Remodelling a nanobody against a C2 domain

A tyrosine on a β-strand, with methionine, isoleucine and proline side chains nearby, marked the site on this target, a C2 domain-containing protein from Artiodactyla. The binder was a nanobody. All structures and outcomes described here were predicted by a model, and none was measured.

Target sequence: MELERKRRGEKFADKKPKVQLAISYKDAKLTILVKHMKNIHLPDGSAPSAHVEFYLLPYPSEARRRKTKSVPKCTDPTYNEIVVYDEVTELQGHVLMLIVKSKTTFVGAINIQLCSVTLNEEKWYPLGNSII

Starting nanobody: QVQLVETGGGLVQAGGSLRLSCAASGNISSFHILGWYRQAPGKQRELVAAIIGERIKVYADSVQGRFTISRDNAKNAVYLQMNSLTPEDTAVYFCNARRFLGGRDFWEPAYWGQGTQVTVSS

In silico complex, binder last:
């Protein structure tokens, strides 16, 4: 009962867009498992064909951009994809920038301070309306 | 601290163009995210355009193809070229900037300008 209530409460309380990730770090390799998103909408309220773009700050570039597949017309897409950054010699001072887009349309974003992340744990991260 | 000052706003007829400029008091090349946001009366501030690093550009759907963001490190400025303007583009436009400084407090709070009014008449 309590566990079912919690799950249902989380479902109803989680009307905000969010993304589920698991972040791991070993041997200078940063690995991001991108599992699911929920409540993802285009600005007009319709279902996006969303993909996720990643940048590793402070040194963003197109060469270091990582992308997931696009899931067509879905508000709650599933990816189950792995994104990898090599030669990350420390987490301190790095931010993982995540931008959700439908084709070229901005949908949402989050900046994750990597030194503050609980590694190897699946966690839902809220998506905001700006990239700053 | 860094100050951002927007110029180039004003009144323009629908179909017209404006170029907004954002002058920074600090070295703009040190900023990792530069952007333009806008706020119409009674609405939330929304993203218009942003540059990540030197060349990665992000646009709101409503301005894609009509607006162009650019940075000029030599002139220490960020620009927003706005073409094919419509009354729905009427808003106060703000530039912003954010940078990584390193260490434990590796993100500064974002810097925002005071805004410049753009009014598009029909």
């Amino acid at each position: 009962m309590e566990l079912e209530r919690k799950r249902r409460g989380e479902k109803f309380a989680d009307k905000k867009p969010k993304v589920q990730l698991a972040i791991s770090y070993k041997d200078a390799k940063l690995t991001i498992l991108v599992k699911h998103m929920k409540n993802i909408h285009l600005p007009d309220g319709s279902a996006p064909s969303a993909h996720v773009e990643f940048y590793l700050l402070p040194y963003p570039s197109e060469a270091r951009r990582r992308k997931t597949k696009s899931v067509p017309k879905c508000t709650d897409p599933t990816y189950n994809e792995i994104v990898v950054y090599d030669e990350v010699t420390e987490l301190q001072g790095h931010v993982l920038m995540l931008i959700v887009k439908s084709k070229t349309t901005f949908v949402g974003a989050i900046n994750i301070q990597l030194c503050s992340v609980t590694l190897n744990e699946e966690k839902w991260y809220p998506l905001g309306n700006s990239i700053i | 601290q860094v100050q951002l000052v927007e110029t180039g706003g004003g009144l323009v007829q629908a179909g017209g163009s404006l170029r907004l400029s954002c002058a920074a008091s600090g070295n703009i090349s040190s900023f990792h995210i530069l952007g333009w946001y806008r706020q119409a009366p009674g609405k939330q501030r929304e993203l218009v355009a942003a540059i990540i690093g030197e060349r990665i550009k992000v646009y709101a759907d409503s301005v894609q193809g009509r607006f162009t963001i650019s940075r000029d490190n030599a002139k220490n400025a960020v620009y927003l070229q706005m073409n094919s303007l419509t009354p729905e583009d009427t808003a106060v436009y703000f530039c912003n900037a954010r940078r990584f400084l390193g260490g434990r407090d590796f993100w500064e709070p974002a810097y925002w300008g005071q805004g410049t009014q753009v009014t598009v008449s029909s």

Numbering runs sequentially along each chain, without an antibody scheme. Initially, binder Ile52 and Ile56 in CDR2 lay against that tyrosine, target Tyr55, while CDR3 reached target Leu57, Val95 and Ile132. Each trial made replacements in the baseline, the best nanobody so far, and was compared with it.

In the first trial, Ile52→Thr + Tyr59→Thr, both in CDR2, gave a poorer predicted binder, with no reliable pose. Ile52 had rested on target Tyr55, Pro60, Met97 and Ile131, whereas Tyr59 only grazed target Thr104 and Phe106. Small, polar threonine probably suited the hydrophobic patch less well, although neither replacement was tested alone.

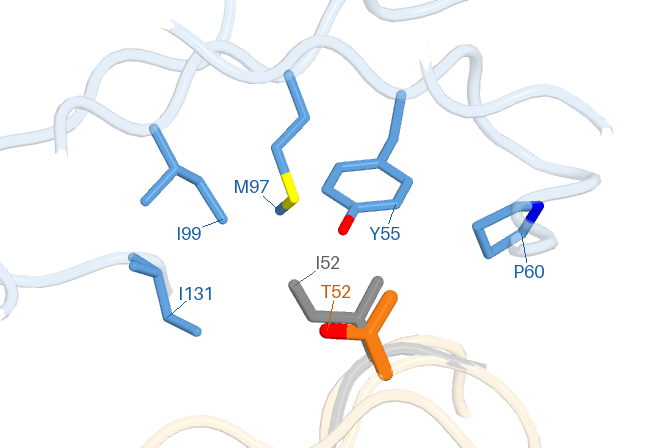
Ile52→Thr overlaid on the baseline pose near target Tyr55 and Met97, with the old side chain gray, the new one orange and target residues blue. In every panel, a dashed line is a polar contact in that particular model; the text goes by what most predictions agree on, which may be fewer bonds.

With Ile56→Leu + Arg104→Leu, the modelled interaction got stronger, and this became the baseline. The pose shifted: Ile56 had touched target Tyr55 and Ser61, while Leu56 met Glu53, Tyr55, Arg65 and Lys101, plausibly fitting against the nonpolar stems of the charged residues. Binder Lys57 gained a backbone hydrogen bond to target Lys101, though binder Asp61 lost its bond to target Thr105. Position 104 in CDR3 only brushed target Gln92 in both designs, so its share of the gain was unknown.

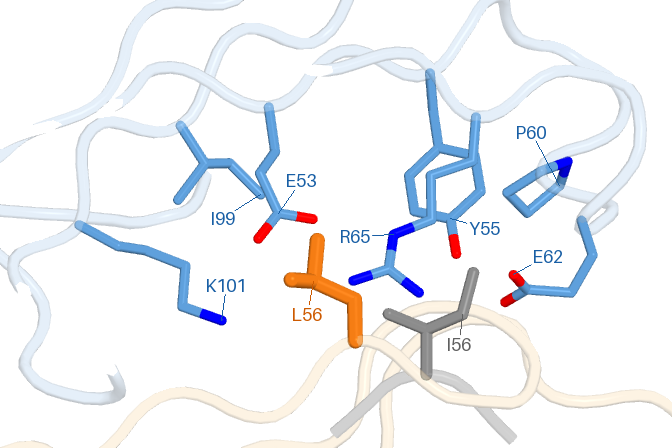
Ile56→Leu among target Glu53, Tyr55, Arg65 and Lys101.

Lys57→Thr in CDR2 was computed to be favorable and was carried forward. The backbone bond to target Lys101 persisted, and binder His32 gained one to the backbone of target Pro58. Threonine may have steadied the extended chain, but no side-chain contact explained the improvement.

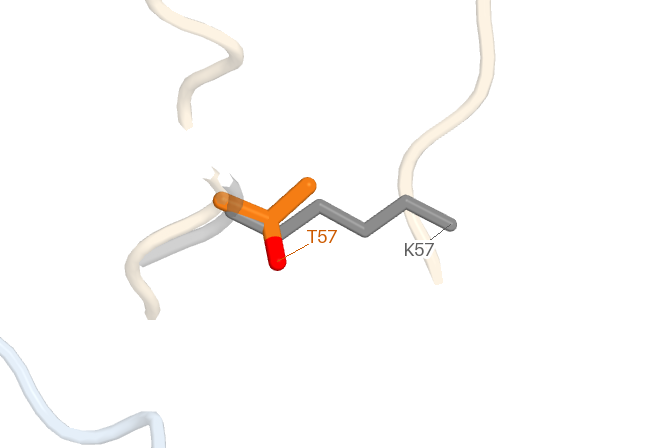
Lys57→Thr, with no target residue close enough to draw.

Arg55→Lys + Leu56→Phe made the nanobody far less likely to bind, by the model. Binder Arg55 had lain against target Glu62, but lysine found no lasting partner. In a shifted pose, Phe56 left the Tyr55 patch for target Val95, Asn111 and Gln113, and the bond to target Lys101 disappeared. The ring may have been too bulky for the leucine's place.

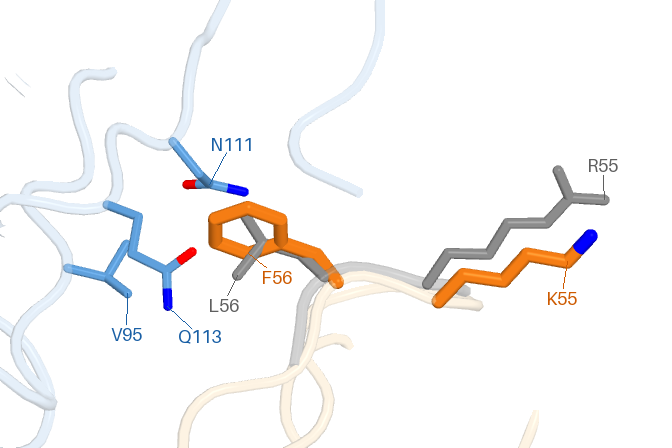
Arg55→Lys + Leu56→Phe near target Val95, Asn111 and Gln113, with the old binder overlaid on the new pose.

The CDR3 pair Phe100→Leu + Gly102→Ala was predicted to be severely damaging. Phe100 had covered target Leu57, Pro58 and Val95; the variant docked differently, with Leu100 on target Ile131. Position 102 made no stable contact in either design, so any effect there was probably on loop shape.

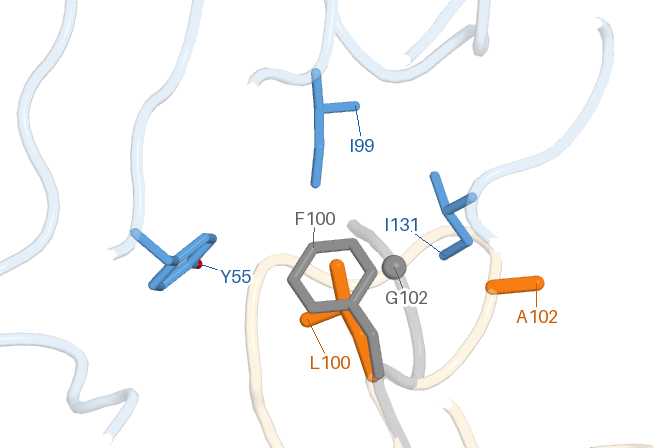
Phe100→Leu + Gly102→Ala near target Tyr55, Ile99 and Ile131, with the old binder overlaid on the new pose.

Gly103→Ser + Trp107→Glu, also in CDR3, gave a much poorer predicted binder that could not be placed reliably. Gly103 had only skimmed target Gly93, but Trp107 had spanned target Leu57, Met97 and Ile132. A carboxylate would be costly to bury on that nonpolar surface.

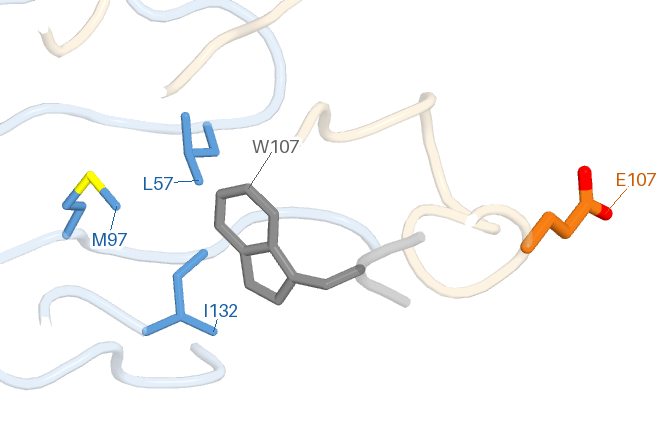
Trp107→Glu overlaid on the baseline pose beside target Leu57, Met97 and Ile132.

Gly103→Ser + Asp105→Gly was predicted to be highly advantageous and became the baseline. Ser103, like the former Asp105, had no consistent partner, and Gly105 only grazed target Gly93 and Gln113. Binder His32 gained contact with target Leu57, while binder Ile33 lost target Met97. These modest changes did not explain so large a gain; moving the glycine and removing a charge may have helped CDR3 settle. The result also cast suspicion on Glu107 in the preceding trial.

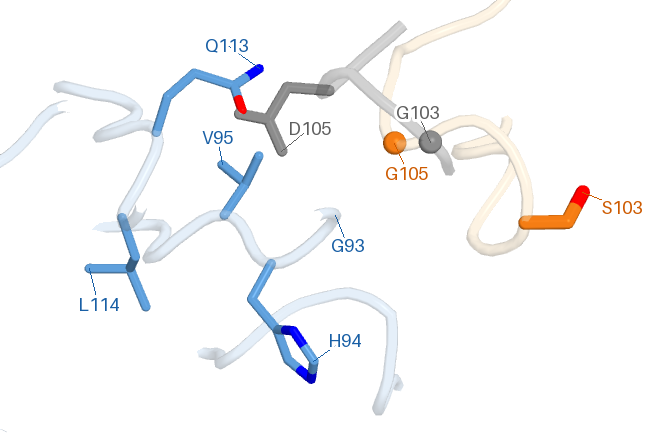
Gly103→Ser + Asp105→Gly near target Gly93, Val95 and Gln113.

Phe100→Leu alone was predicted to be tolerated, and the baseline stood. Leucine touched the same target Leu57, Pro58 and Val95, suggesting that an aromatic ring was dispensable. This implicated Ala102 in the earlier pair, although the loop had changed since then.

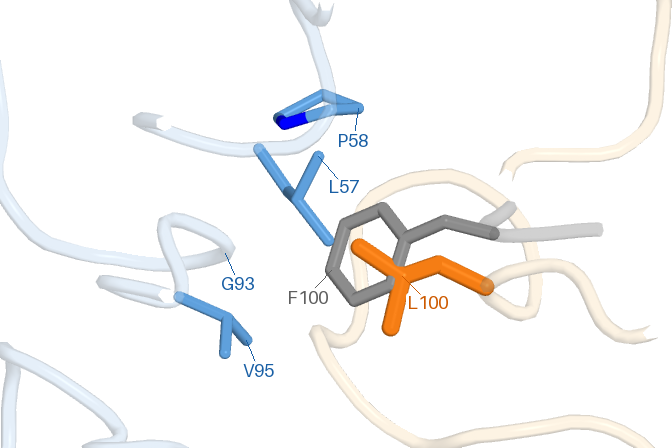
Phe100→Leu against target Leu57, Pro58 and Val95.

After Gly105→Pro, the modelled interaction became much weaker and no dependable pose emerged. The glycine had been only lightly in touch with target Gly93 and Gln113, so proline's ring probably interfered by restricting the CDR3 backbone.

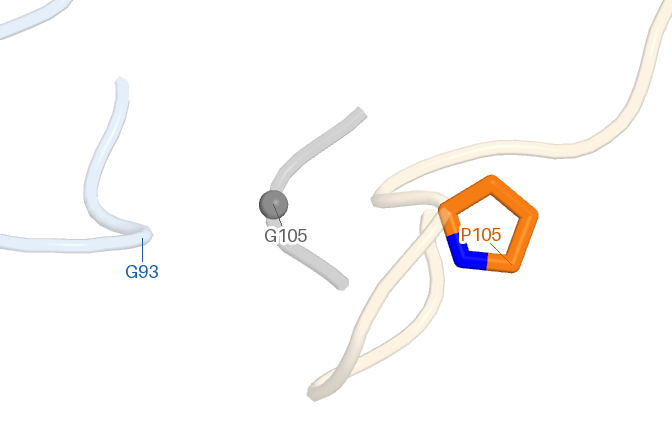
Gly105→Pro overlaid on the baseline pose near target Gly93.

Gly53→Leu in CDR2 left predicted binding about the same and was not kept. Leucine pressed against target Tyr55, Pro60 and Ser61, where glycine had only brushed the first two. However, binder Ile52 lost a backbone hydrogen bond to target Tyr55, and binder His32 left target Leu57, perhaps cancelling the benefit.

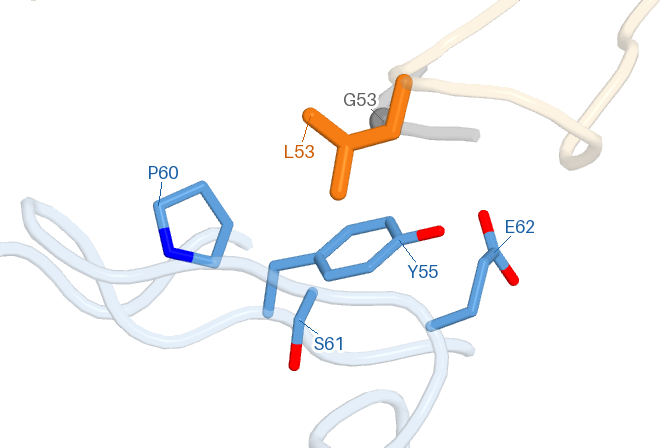
Gly53→Leu beside target Tyr55, Pro60 and Ser61.

His32→Asn in CDR1 was computed to be neutral, so histidine stayed. Asparagine retained target Leu57 but lost Pro60, and binder Arg55 came near the similarly charged target Arg65. Evidently the histidine ring was not essential.

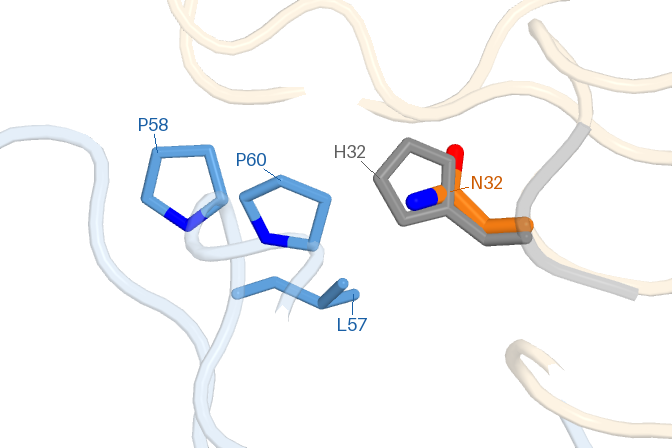
His32→Asn near target Leu57, Pro58 and Pro60.

Thr57→His + Trp107→Arg was computed to be strongly unfavorable, leaving the pose uncertain. Thr57 had supplied the backbone bond to target Lys101, and Trp107 had covered target Leu57, Met97 and Ile132. Both charged replacements of the tryptophan thus accompanied large predicted losses, consistent with a need for hydrophobic bulk, though neither was isolated.

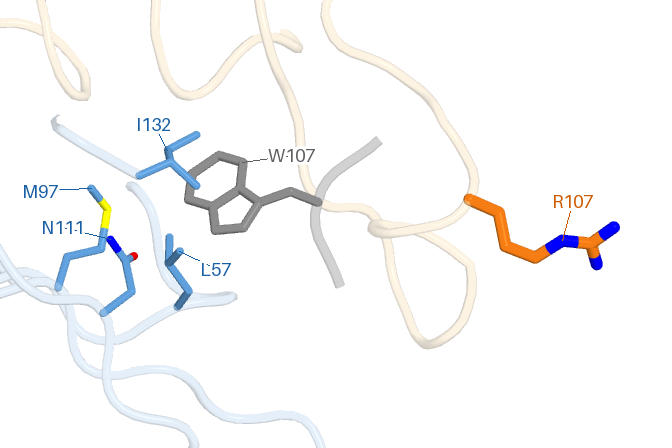
Trp107→Arg overlaid on the baseline pose beside target Leu57, Met97 and Ile132.

By the model, Phe100→Pro made binding far less likely, and no reliable complex formed. Unlike leucine, proline was probably too short and constraining to replace the phenylalanine on target Leu57, Pro58 and Val95.

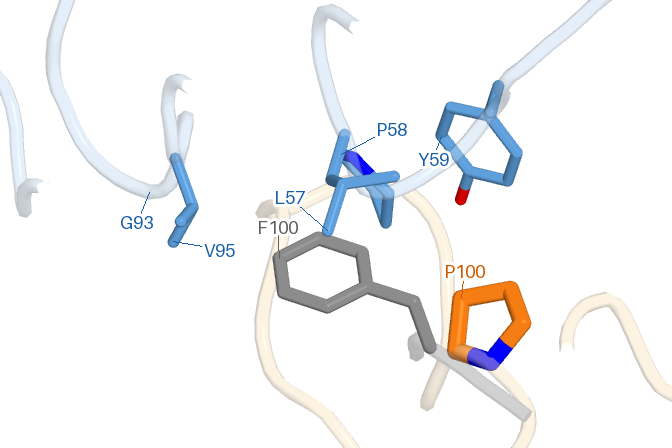
Phe100→Pro near target Leu57, Pro58 and Val95.

Ala50→Gly + Gly53→Thr in CDR2 yielded a much poorer predicted binder with no settled pose. Ala50 had only skimmed target Ile131, and Gly53 target Tyr55 and Pro60, so lost contacts explained little. Since leucine had fitted at 53, threonine's β-branching or a loosened strand at 50 was a likelier cause than size.

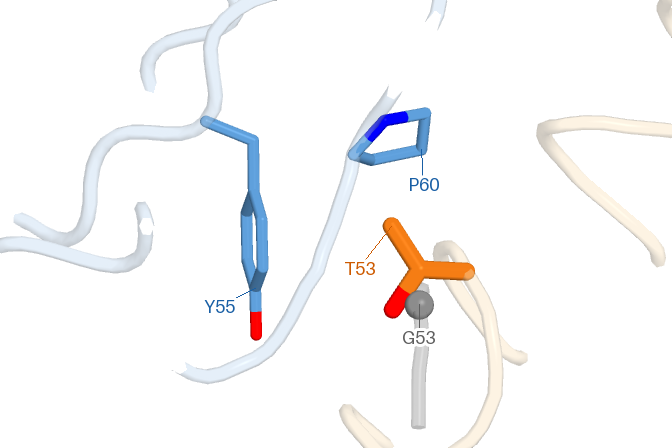
Gly53→Thr beside target Tyr55 and Pro60.

Ile52→Leu was predicted to be very damaging, and the variant could not be docked with confidence. Isoleucine had nestled among target Tyr55, Met97, Ile99 and Ile131, with its backbone bonded to Tyr55. Leucine has the same size but branches farther out, so this position appeared to require shape as well as hydrophobicity.

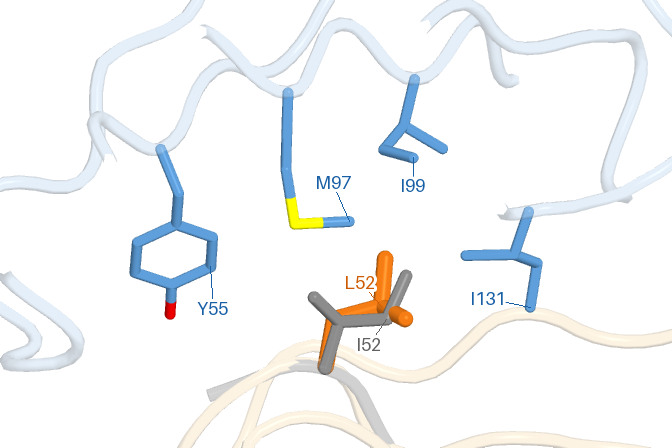
Ile52→Leu overlaid on the baseline pose among target Tyr55, Met97, Ile99 and Ile131.

The best design overall carried Ile56→Leu + Lys57→Thr + Gly103→Ser + Arg104→Leu + Asp105→Gly. It was a far better predicted binder than the start, with a confidently modelled interface.

Final nanobody: QVQLVETGGGLVQAGGSLRLSCAASGNISSFHILGWYRQAPGKQRELVAAIIGERLTVYADSVQGRFTISRDNAKNAVYLQMNSLTPEDTAVYFCNARRFLGSLGFWEPAYWGQGTQVTVSS

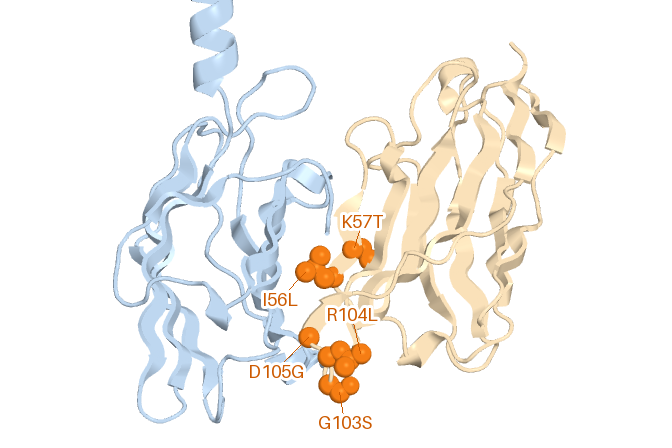
The final complex, with the target pale blue, the binder pale orange and the replaced side chains as orange spheres.

The predictions favored a binder that covered two hydrophobic patches. Around target Tyr55, they preferred isoleucine at binder position 52 and leucine at 56, with Thr57 and Tyr59 making backbone hydrogen bonds along target Lys101, Thr104 and Phe106. Around target Leu57, they favored tryptophan at binder position 107 and phenylalanine or leucine at 100, in a loop carrying Ser103 and Gly105. Binder positions 32 and 53 allowed some variation. The clearest things to avoid were leucine at 52 and proline at 100 or 105; paired replacements also argued, less certainly, against threonine at 52 or 53, phenylalanine at 56, alanine at 102 and a charge at 107.